A lysine on one strand of the target, the UPF0412 protein YaaI from Salmonella typhimurium, lay at the heart of this site. The starting antibody Fv surrounded its charge with light-chain aspartates and hydrogen-bonded to its backbone through CDR-H3.

Target sequence: NDHKILGVIAMPRNETNDLTLKIPVCRIVKRIQLTADHGDIELSGASVYFKTARSASQSLNVPSSIKEGQTTGWININSDNDNKRCVSKITFSGHTVNSSDMARLKVIGDD

Starting Fv: VH: EVQLVQSGAEVKKPGASVKVSCKASGYTSNELAMHWVRQAPGQGLEWIGGIIPIIGEAFYRRKFQGRVTMTADTSTSTVYMELSSLRSEDTAVYYCARAKNQASWYFQYWGQGTLVTVSS VL: DVQVTQSPSSLSASVGDRVTITCRSSQSLLDSGGDKDLSWYLHKPGKAPQLLIYEASNRASGVPDRFSGSGSGTDFTLTISSLQPEDFATYYCQQDYDLPWTFGQGTKVEIK

In silico complex, binder last:
């Protein structure tokens, strides 16, 4: 199993658009999972961007709510078995609920 | 206010190792990578590598692969860089540096620097 | 690896002079999100580097108005409109488009 943590985002308690996780190493990522820690997270959107400027961004079908300790199902980034594209960054829009601190959105990738 | 405080100057013999610490205070974020940059006398700035403390994952410039190890202690908000098999050309001031957020890799915050001198 | 090259390597100037330093990248630094992945730093011996300009043209907090950055693609410029005594230092550009992050070789600005 080749699960790798791509990064962790601290989610503000106020709704914030396009919170960005830049991926410092060029990684081929087929799909991601999301886990919430230190609070619940509500998401209003997510997008993935690829290394080349010519690649279109891709909207990600993320769940609208992730409870603390939950892990989402797999969210596809590329066409199944067609393309491997180097992910340059992933953006999330949303906020923390049910916490006096910022919840942490852990982003887990599979190649 | 983020502050990065590094350990003190070191004098080492060729072949030895050195471990430099960098402690973050103020608003600290274990999800943000801490980077290391050095400057040898009369030379420019050179990026060495970085570590994301919360996941413990380090990434190194190829030149240093095999000689550098970066670790993090999230309970103390401290990262470490260890450089082994020291040579005279490793004499430099070593800086830890951190970006403002996850959207960028330009360095807003810098430690005060740690002089490492390698001499026989 | 992405290389960035500065010009000139050094220059002599007087207080009040306009100083222009260029940085040329081996490839475009425009990333997929529209950001220009080029920054500028000031560095004095015995002190930590100080961020001056990020994303090609934005001044970092606390940086005086006399510093400005411009450029796109592969060609970038740092301008100091009226050099002050505290500006005699070495300046570096840095790309953060792709690993490894690389710095230009530096431009030393000296008193004439």
């Amino acid at each position: 199993n080749d699960h790798k943590i791509l990064g962790v985002i601290a989610m503000p308690r106020n709704e914030t658009n396009d919170l960005t996780l830049k991926i410092p190493v060029c990684r081929i990522v087929k799909r991601i999972q999301l886990t919430a820690d230190h609070g619940d997270i509500e998401l209003s959107g997510a997008s993935v961007y690829f290394k080349t400027a010519r690649s279109a961004s891709q909207s990600l079908n993320v769940p609208s709510s992730i409870k603390e300790g939950q892990t989402t199902g797999w969210i596809n980034i590329n066409s199944d078995n067609d393309n491997k594209r180097c992910v340059s960054k992933i953006t999330f829009s949303g906020h923390t609920v049910n916490s006096s601190d910022m919840a942490r959105l852990k982003v887990i990738g599979d190649d | 206010e983020v502050q990065l405080v590094q350990s003190g100057a070191e004098v080492k013999k060729p072949g030895a190792s050195v471990k430099v610490s960098c402690k973050a205070s103020g608003y600290t974020s274990n999800e943000l990578a801490m980077h290391w940059v050095r400057q040898a006398p009369g030379q420019g700035l050179e990026w060495i590598g970085g570590i994301i403390p919360i996941i413990g994952e380090a990434f190194y410039r190829r030149k240093f692969q095999g000689r550098v190890t970066m670790t993090a202690d999230t309970s103390t908000s401290t990262v470490y860089m260890e450089l082994s098999s020291l040579r005279s050309e490793d004499t430099a001031v070593y800086y830890c540096a951190r970006a403002k957020n996850q959207a960028s890799w330009y360095f807003q915050y810098w430690g005060q620097g740690t002089l490492v001198t390698v001499s026989s | 690896d992405v290389q960035v090259t500065q010009s000139p390597s050094s220059l002599s100037a007087s207080v009040g002079d306009r100083v222009t330093i260029t940085c040329r990248s081996s490839q475009s630094l425009l990333d997929s999100g529209g950001d220009k992945d080029l920054s500028w730093y000031l560095h004095k011996p015995g002190k930590a580097p100080q961020l001056l300009i990020y994303e090609a043209s934005n001044r970092a907090s606390g940086v005086p108005d006399r510093f400005s950055g411009s450029g796109s693609g592969t060609d970038f410029t740092l301008t100091i409109s009226s050099l002050q005594p505290e500006d005699f230092a070495t300046y570096y550009c840095q790309q953060d488009y792709d690993l490894p992050w690389t710095f230009g070789q530096g431009t030393k600005v000296e008193i004439k």

That lysine was target K22, with numbering running sequentially along each chain rather than by an antibody scheme. Nothing was measured in a laboratory: every structure and outcome was computed. Each variant was compared with the working design, the best up to that point.

## Variant 1

After heavy-chain A103Y, binding of the target was predicted to deteriorate sharply. The CDR-H3 alanine had rested against target T20, and with tyrosine the complex could not be placed reliably. The ring probably needed more room than the strand allowed.

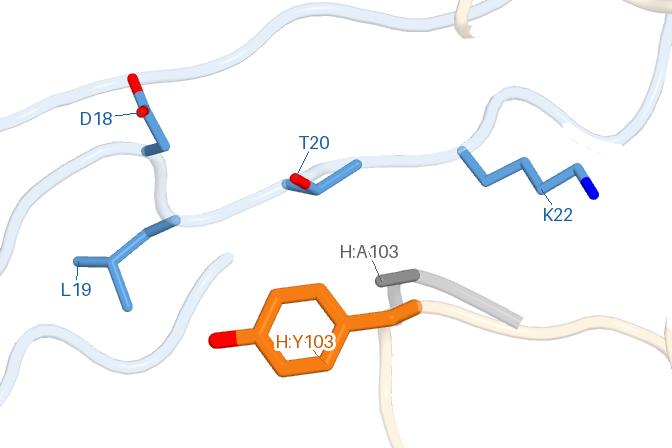
Heavy-chain A103Y near target T20 and K22, with the old side chain gray, the new one orange and target residues blue. Throughout, dashed lines are the polar contacts of just the one model drawn; the text follows the consensus of the predictions, so the two can differ.

## Variant 2

What heavy-chain F59I and light-chain L99I did to predicted binding was weaken it. Both original residues had touched target P24, and the leucine also reached V25. No dependable arrangement emerged; isoleucine's branch near the backbone may have fitted poorly at either position.

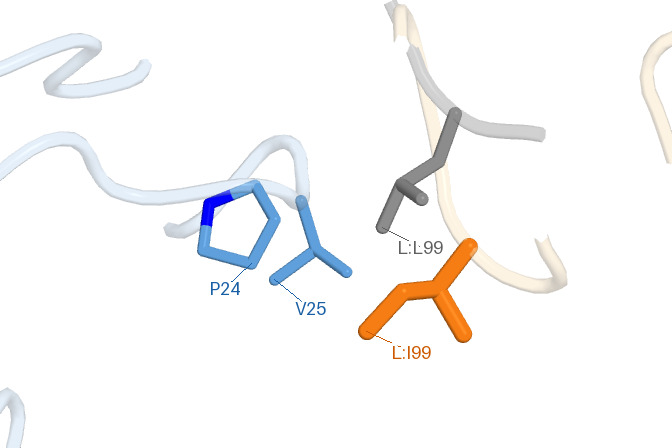
Light-chain L99I beside target P24 and V25.

## Variant 3

Predicted affinity with heavy-chain E57D and W105L was improved. The shorter CDR-H2 acid lost its salt bridge to target R27, while the CDR-H3 leucine kept tryptophan's contacts with target K22 and P24. A smaller hydrophobic group may have seated more easily, though neither substitution was tested alone. Both entered the working design.

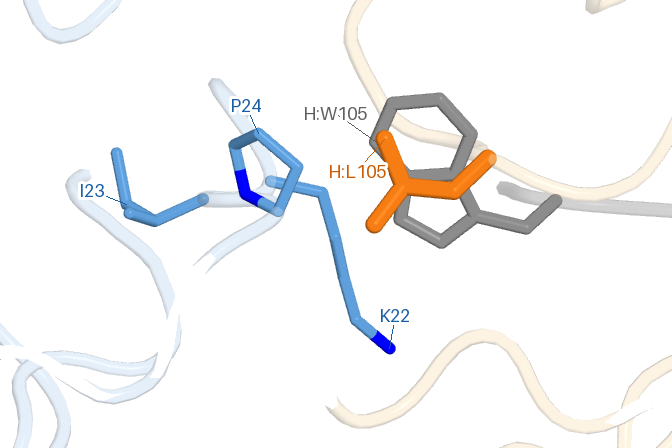
Heavy-chain W105L beside target K22, I23 and P24.

## Variant 4

Binding after heavy-chain Q102P with light-chain D37Y and W101Y improved in the model. Proline kept the backbone hydrogen bond to target K22 and added packing against I9 and L21. Light-chain Y37 traded a salt bridge with target K22 for packing against K22 and K51, while light-chain E55 took up the charge pairing. Light-chain Y101 still met target P24. Aromatic rings can lie along a lysine's hydrocarbon stem, which may have helped. All three substitutions were carried forward.

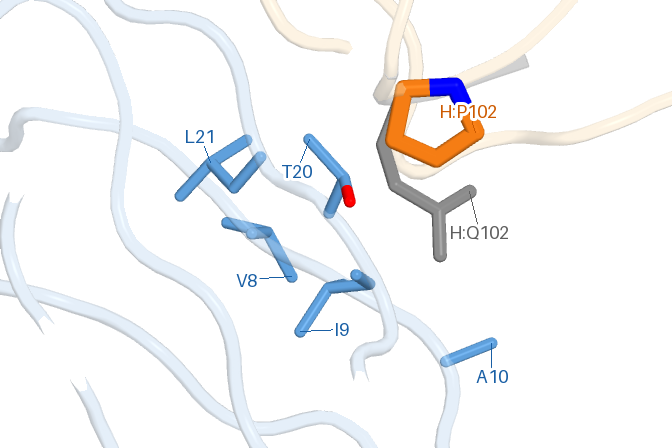
Heavy-chain Q102P near target I9, A10 and L21.

## Variant 5

After heavy-chain L105F and light-chain Y101W, modelled binding deteriorated greatly. Both larger residues still touched target P24, but the antibody shifted and heavy-chain P102 lost its backbone hydrogen bond to target K22. Extra bulk may have pushed CDR-H3 off the strand.

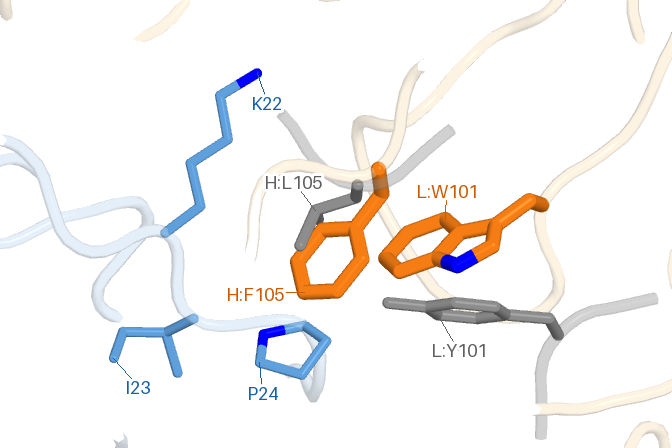
Heavy-chain L105F and light-chain Y101W around target K22, I23 and P24.

## Variant 6

The predicted effect of heavy-chain L105W and light-chain D31W was to weaken binding severely. The leucine had contacted target K22 and P24, and the aspartate target K51. With two tryptophans there was no trustworthy model, so their separate effects were unclear.

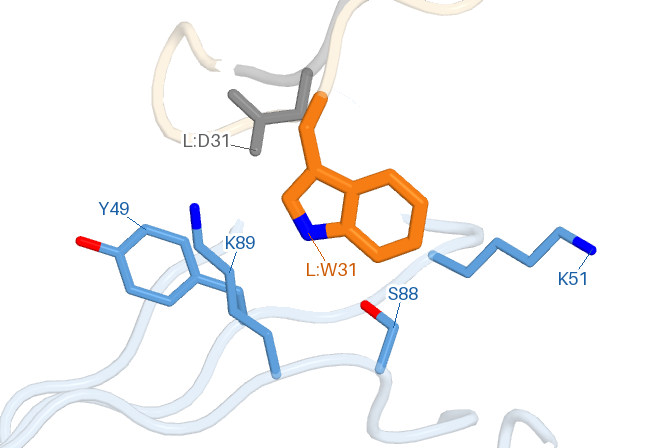
Light-chain D31W near target K51, S88 and K89, with the old binder laid onto the new pose.

## Variant 7

Expected affinity with heavy-chain E31K and light-chain G33V and L99M was badly compromised. The glutamate had paired with target R104, the glycine had grazed F50, and the leucine had covered P24 and V25. No reliable complex remained. Placing lysine near an arginine was one plausible cause.

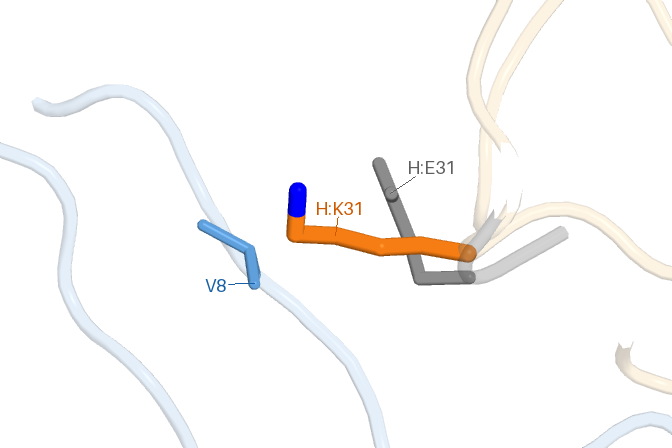
Heavy-chain E31K near target V8, with the old binder laid onto the new pose.

## Variant 8

Binding after light-chain D31W alone was much reduced in the prediction. The CDR-L1 aspartate had touched target K51; tryptophan reached Y49, S88 and K89 as well. However, the antibody moved, and heavy-chain A103 lost a backbone hydrogen bond to target T20. Local packing apparently came at the expense of the overall fit.

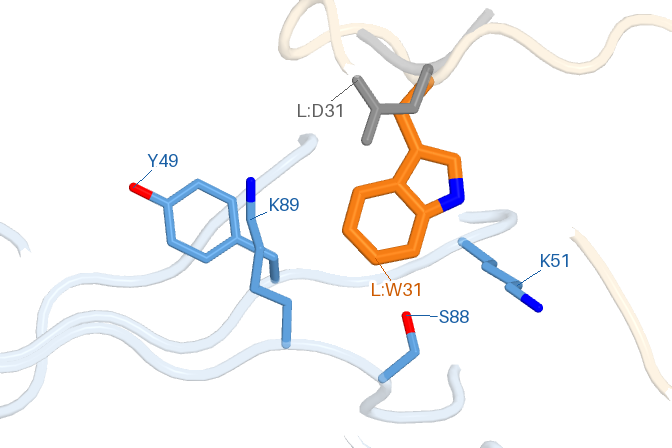
Light-chain D31W among target Y49, K51, S88 and K89, with the old binder superposed on the new pose.

## Variant 9

After heavy-chain L105E, binding was predicted to deteriorate steeply. Leucine had lain against target K22 and P24, whereas glutamate gave no credible docking. Despite the nearby lysine, this position seemed to need a nonpolar surface, since burying a carboxylate is costly.

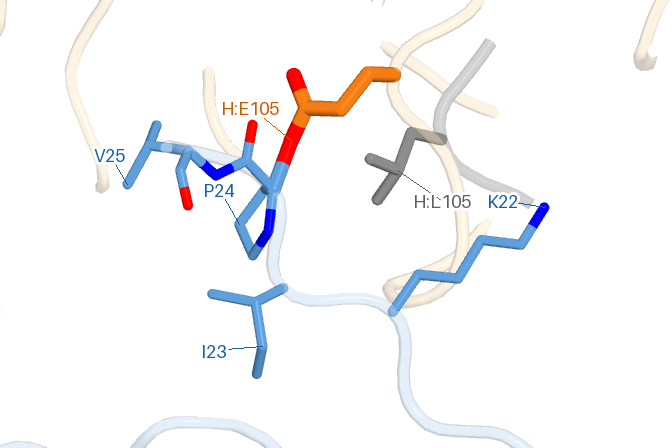
Heavy-chain L105E beside target K22 and P24.

## Variant 10

Heavy-chain D57E and P102Q with light-chain Y37D weakened predicted binding. These reversions restored salt bridges to target R27 and K22, but removed the tyrosine's packing and the proline's contact with target L21, and the antibody shifted. The regained charge pairs apparently did not compensate.

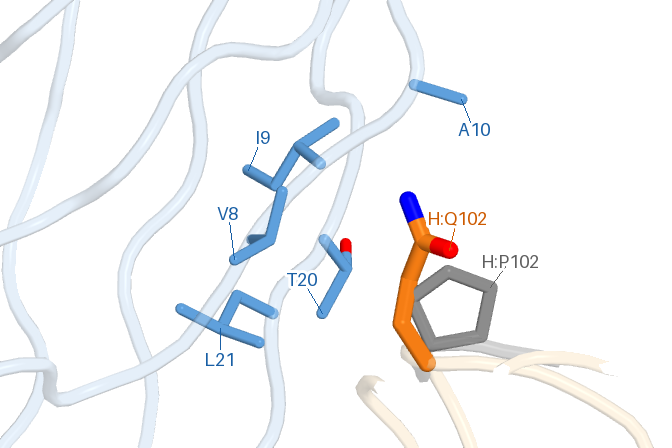
Heavy-chain P102Q near target I9 and L21.

## Variant 11

Computed affinity with light-chain Y37D alone was compromised. Aspartate recovered its salt bridge to target K22 but gave up the ring's packing on K22 and K51. This isolated the tyrosine's value: with light-chain E55 available to pair with the charge, covering the lysine stems was probably worth more than another acid.

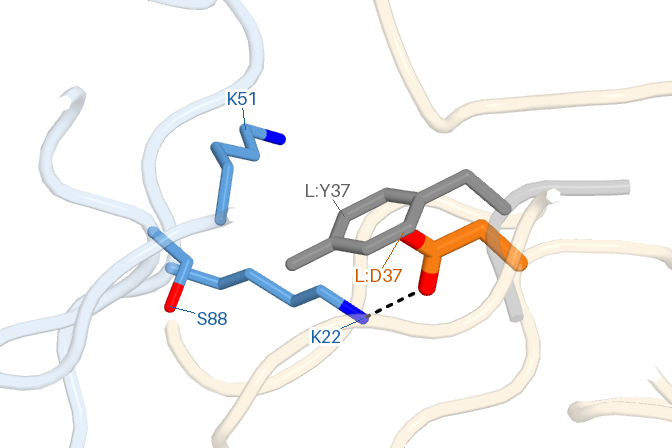
Light-chain Y37D beside target K22 and K51.

## Variant 12

Binding after heavy-chain E31W was reduced in the model. The CDR-H1 tryptophan touched target V8 and R104 but could not replace glutamate's salt bridge to the arginine, and the antibody shifted. Here charge pairing seemed more useful than a large ring.

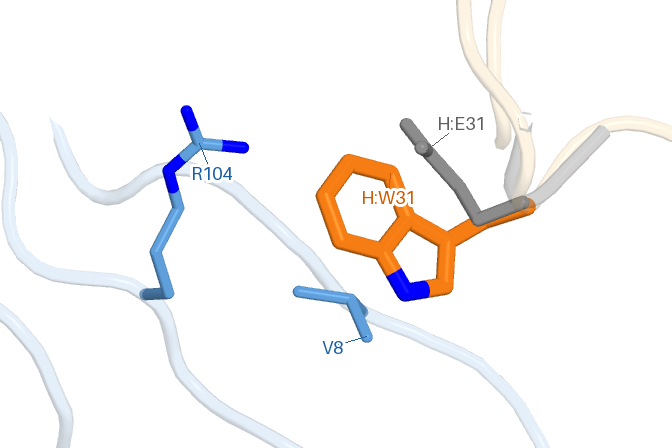
Heavy-chain E31W near target V8 and R104, with the old binder superposed on the new pose.

## Variant 13

After heavy-chain P102Q alone, predicted binding improved. Glutamine lost proline's contact with target L21 but kept the I9 packing and K22 backbone bond, and added a hydrogen bond to the backbone of target A10. That bond, which proline's side chain cannot make, probably explained the gain. Glutamine rejoined the working design, showing why substitutions accepted as a group deserve individual tests.

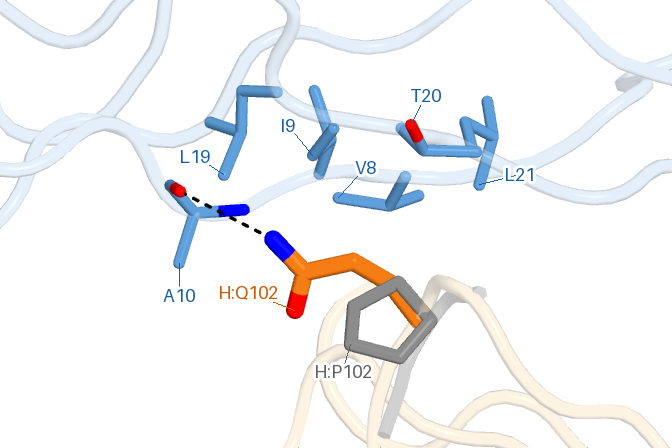
Heavy-chain P102Q beside target I9, A10 and L21.

## Variant 14

What heavy-chain G56D and A99I did to modelled binding was weaken it. Neither position, in CDR-H2 and CDR-H3 respectively, contacted the target consistently before or after. Direct contacts did not explain the loss, though altered loop shape might have.

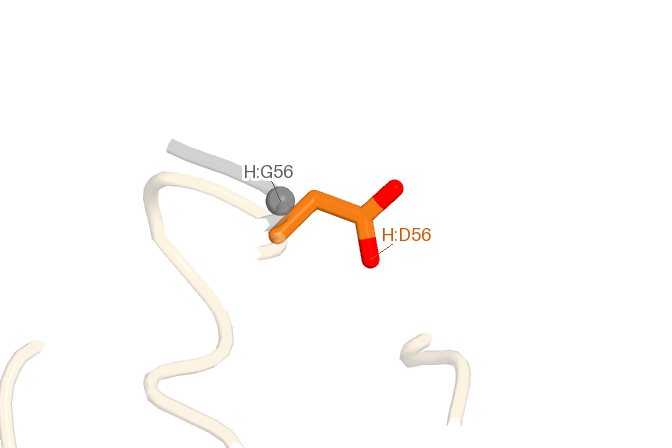
Heavy-chain G56D, with no target residue close enough to draw.

## Variant 15

Predicted affinity with heavy-chain Y27F and light-chain D31Q was compromised. The first substitution lost a glancing contact with target M102. The second exchanged packing on target K51 for packing and a hydrogen bond at S88. Removing an acid near several lysines may have hurt, but it was not tested separately.

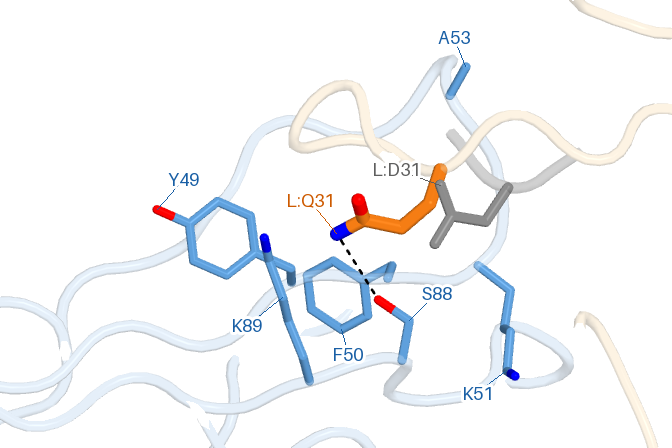
Light-chain D31Q near target K51, S88 and K89.

## Variant 16

Binding after heavy-chain D57L was essentially unchanged in the prediction. The aspartate had by then settled against target I5, and leucine did likewise, suggesting a tolerant position. The working design kept aspartate.

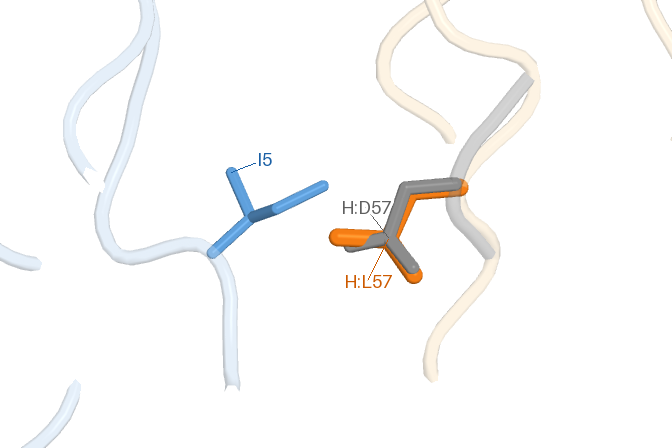
Heavy-chain D57L beside target I5.

## Variant 17

After heavy-chain Q102Y and light-chain S32L, computed binding deteriorated. Tyrosine preserved glutamine's hydrogen bonds and added packing on target A10 and L21. Leucine touched the target loop from K51 to R54 but lost serine's hydrogen bonds to the backbone of F50, K51 and A53, perhaps the costlier change.

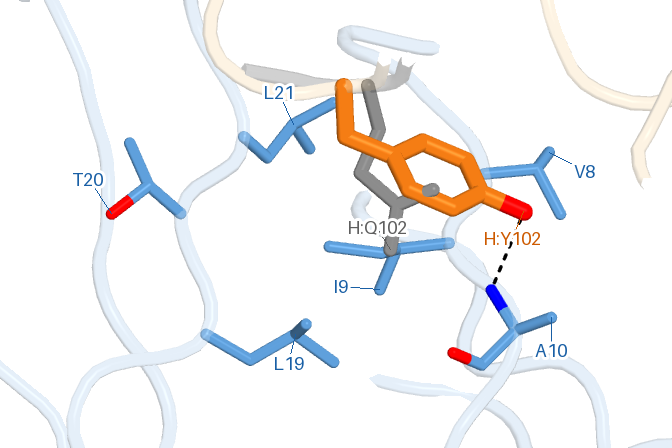
Heavy-chain Q102Y near target I9, A10 and L21.

## Variant 18

The predicted effect of heavy-chain I55M and A103L with light-chain D98M was to weaken binding greatly. Heavy-chain M55 additionally reached target K106, heavy-chain L103 stayed on target T20, and light-chain M98 exchanged a hydrogen bond to target C26 for one to P24. Meanwhile CDR-H3 lost its backbone bond to target K22 and its packing on P24, possibly through crowding at heavy-chain 103.

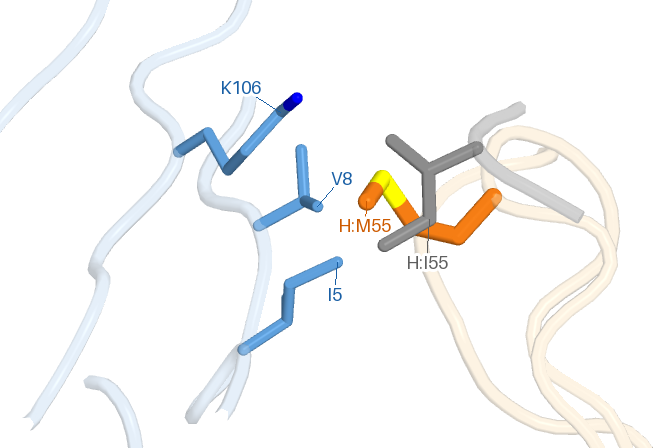
Heavy-chain I55M among target I5, V8 and K106.

## Variant 19

Expected affinity with heavy-chain L105F and light-chain Y101W, now alongside heavy-chain Q102, was compromised. Phenylalanine added target I23 to leucine's contacts, and tryptophan met target P24 more fully, but heavy-chain Q102 lost its packing on target I9. Enlarging this pair again seemed to disturb neighbouring contacts.

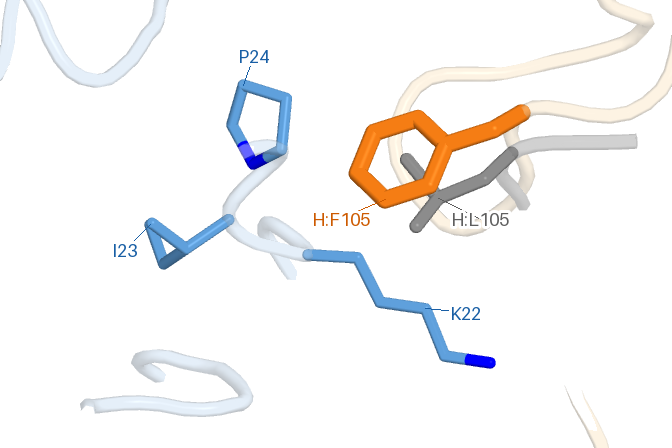
Heavy-chain L105F beside target K22, I23 and P24.

## What the predictions favored

The best design was variant 13, predicted to bind far better than the start. It carried heavy-chain E57D and W105L and light-chain D37Y and W101Y.

Final Fv: VH: EVQLVQSGAEVKKPGASVKVSCKASGYTSNELAMHWVRQAPGQGLEWIGGIIPIIGDAFYRRKFQGRVTMTADTSTSTVYMELSSLRSEDTAVYYCARAKNQASLYFQYWGQGTLVTVSS VL: DVQVTQSPSSLSASVGDRVTITCRSSQSLLDSGGDKYLSWYLHKPGKAPQLLIYEASNRASGVPDRFSGSGSGTDFTLTISSLQPEDFATYYCQQDYDLPYTFGQGTKVEIK

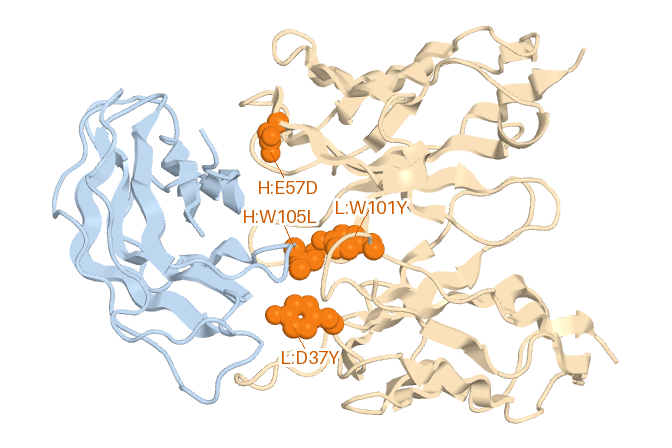
The final complex, with the target pale blue, the binder pale orange and side chains that differ from the start as orange spheres.

The predictions favored a binder that engaged every part of target K22: light-chain D35 and E55 at its charge, light-chain Y37 and heavy-chain L105 packed against it, and heavy-chain Q102 at its backbone. The clearest support was for an aromatic ring at light-chain 37 and a side chain at heavy-chain 102 able to hydrogen-bond to target A10.

Around that centre, they favored an acid at heavy-chain 31 for target R104, a small residue at heavy-chain 103 against target T20, and a moderately sized nonpolar one at heavy-chain 105. Keeping light-chain D31 and S32 compact and polar appeared to suit the target loop around K51, while heavy-chain 57 accepted aspartate or leucine.

They disfavored an acid at heavy-chain 105, large rings at heavy-chain 103 or position 31 of either chain, and enlarging heavy-chain 105 and light-chain 101 together. Added contacts tended not to help predicted binding when they displaced existing backbone hydrogen bonds.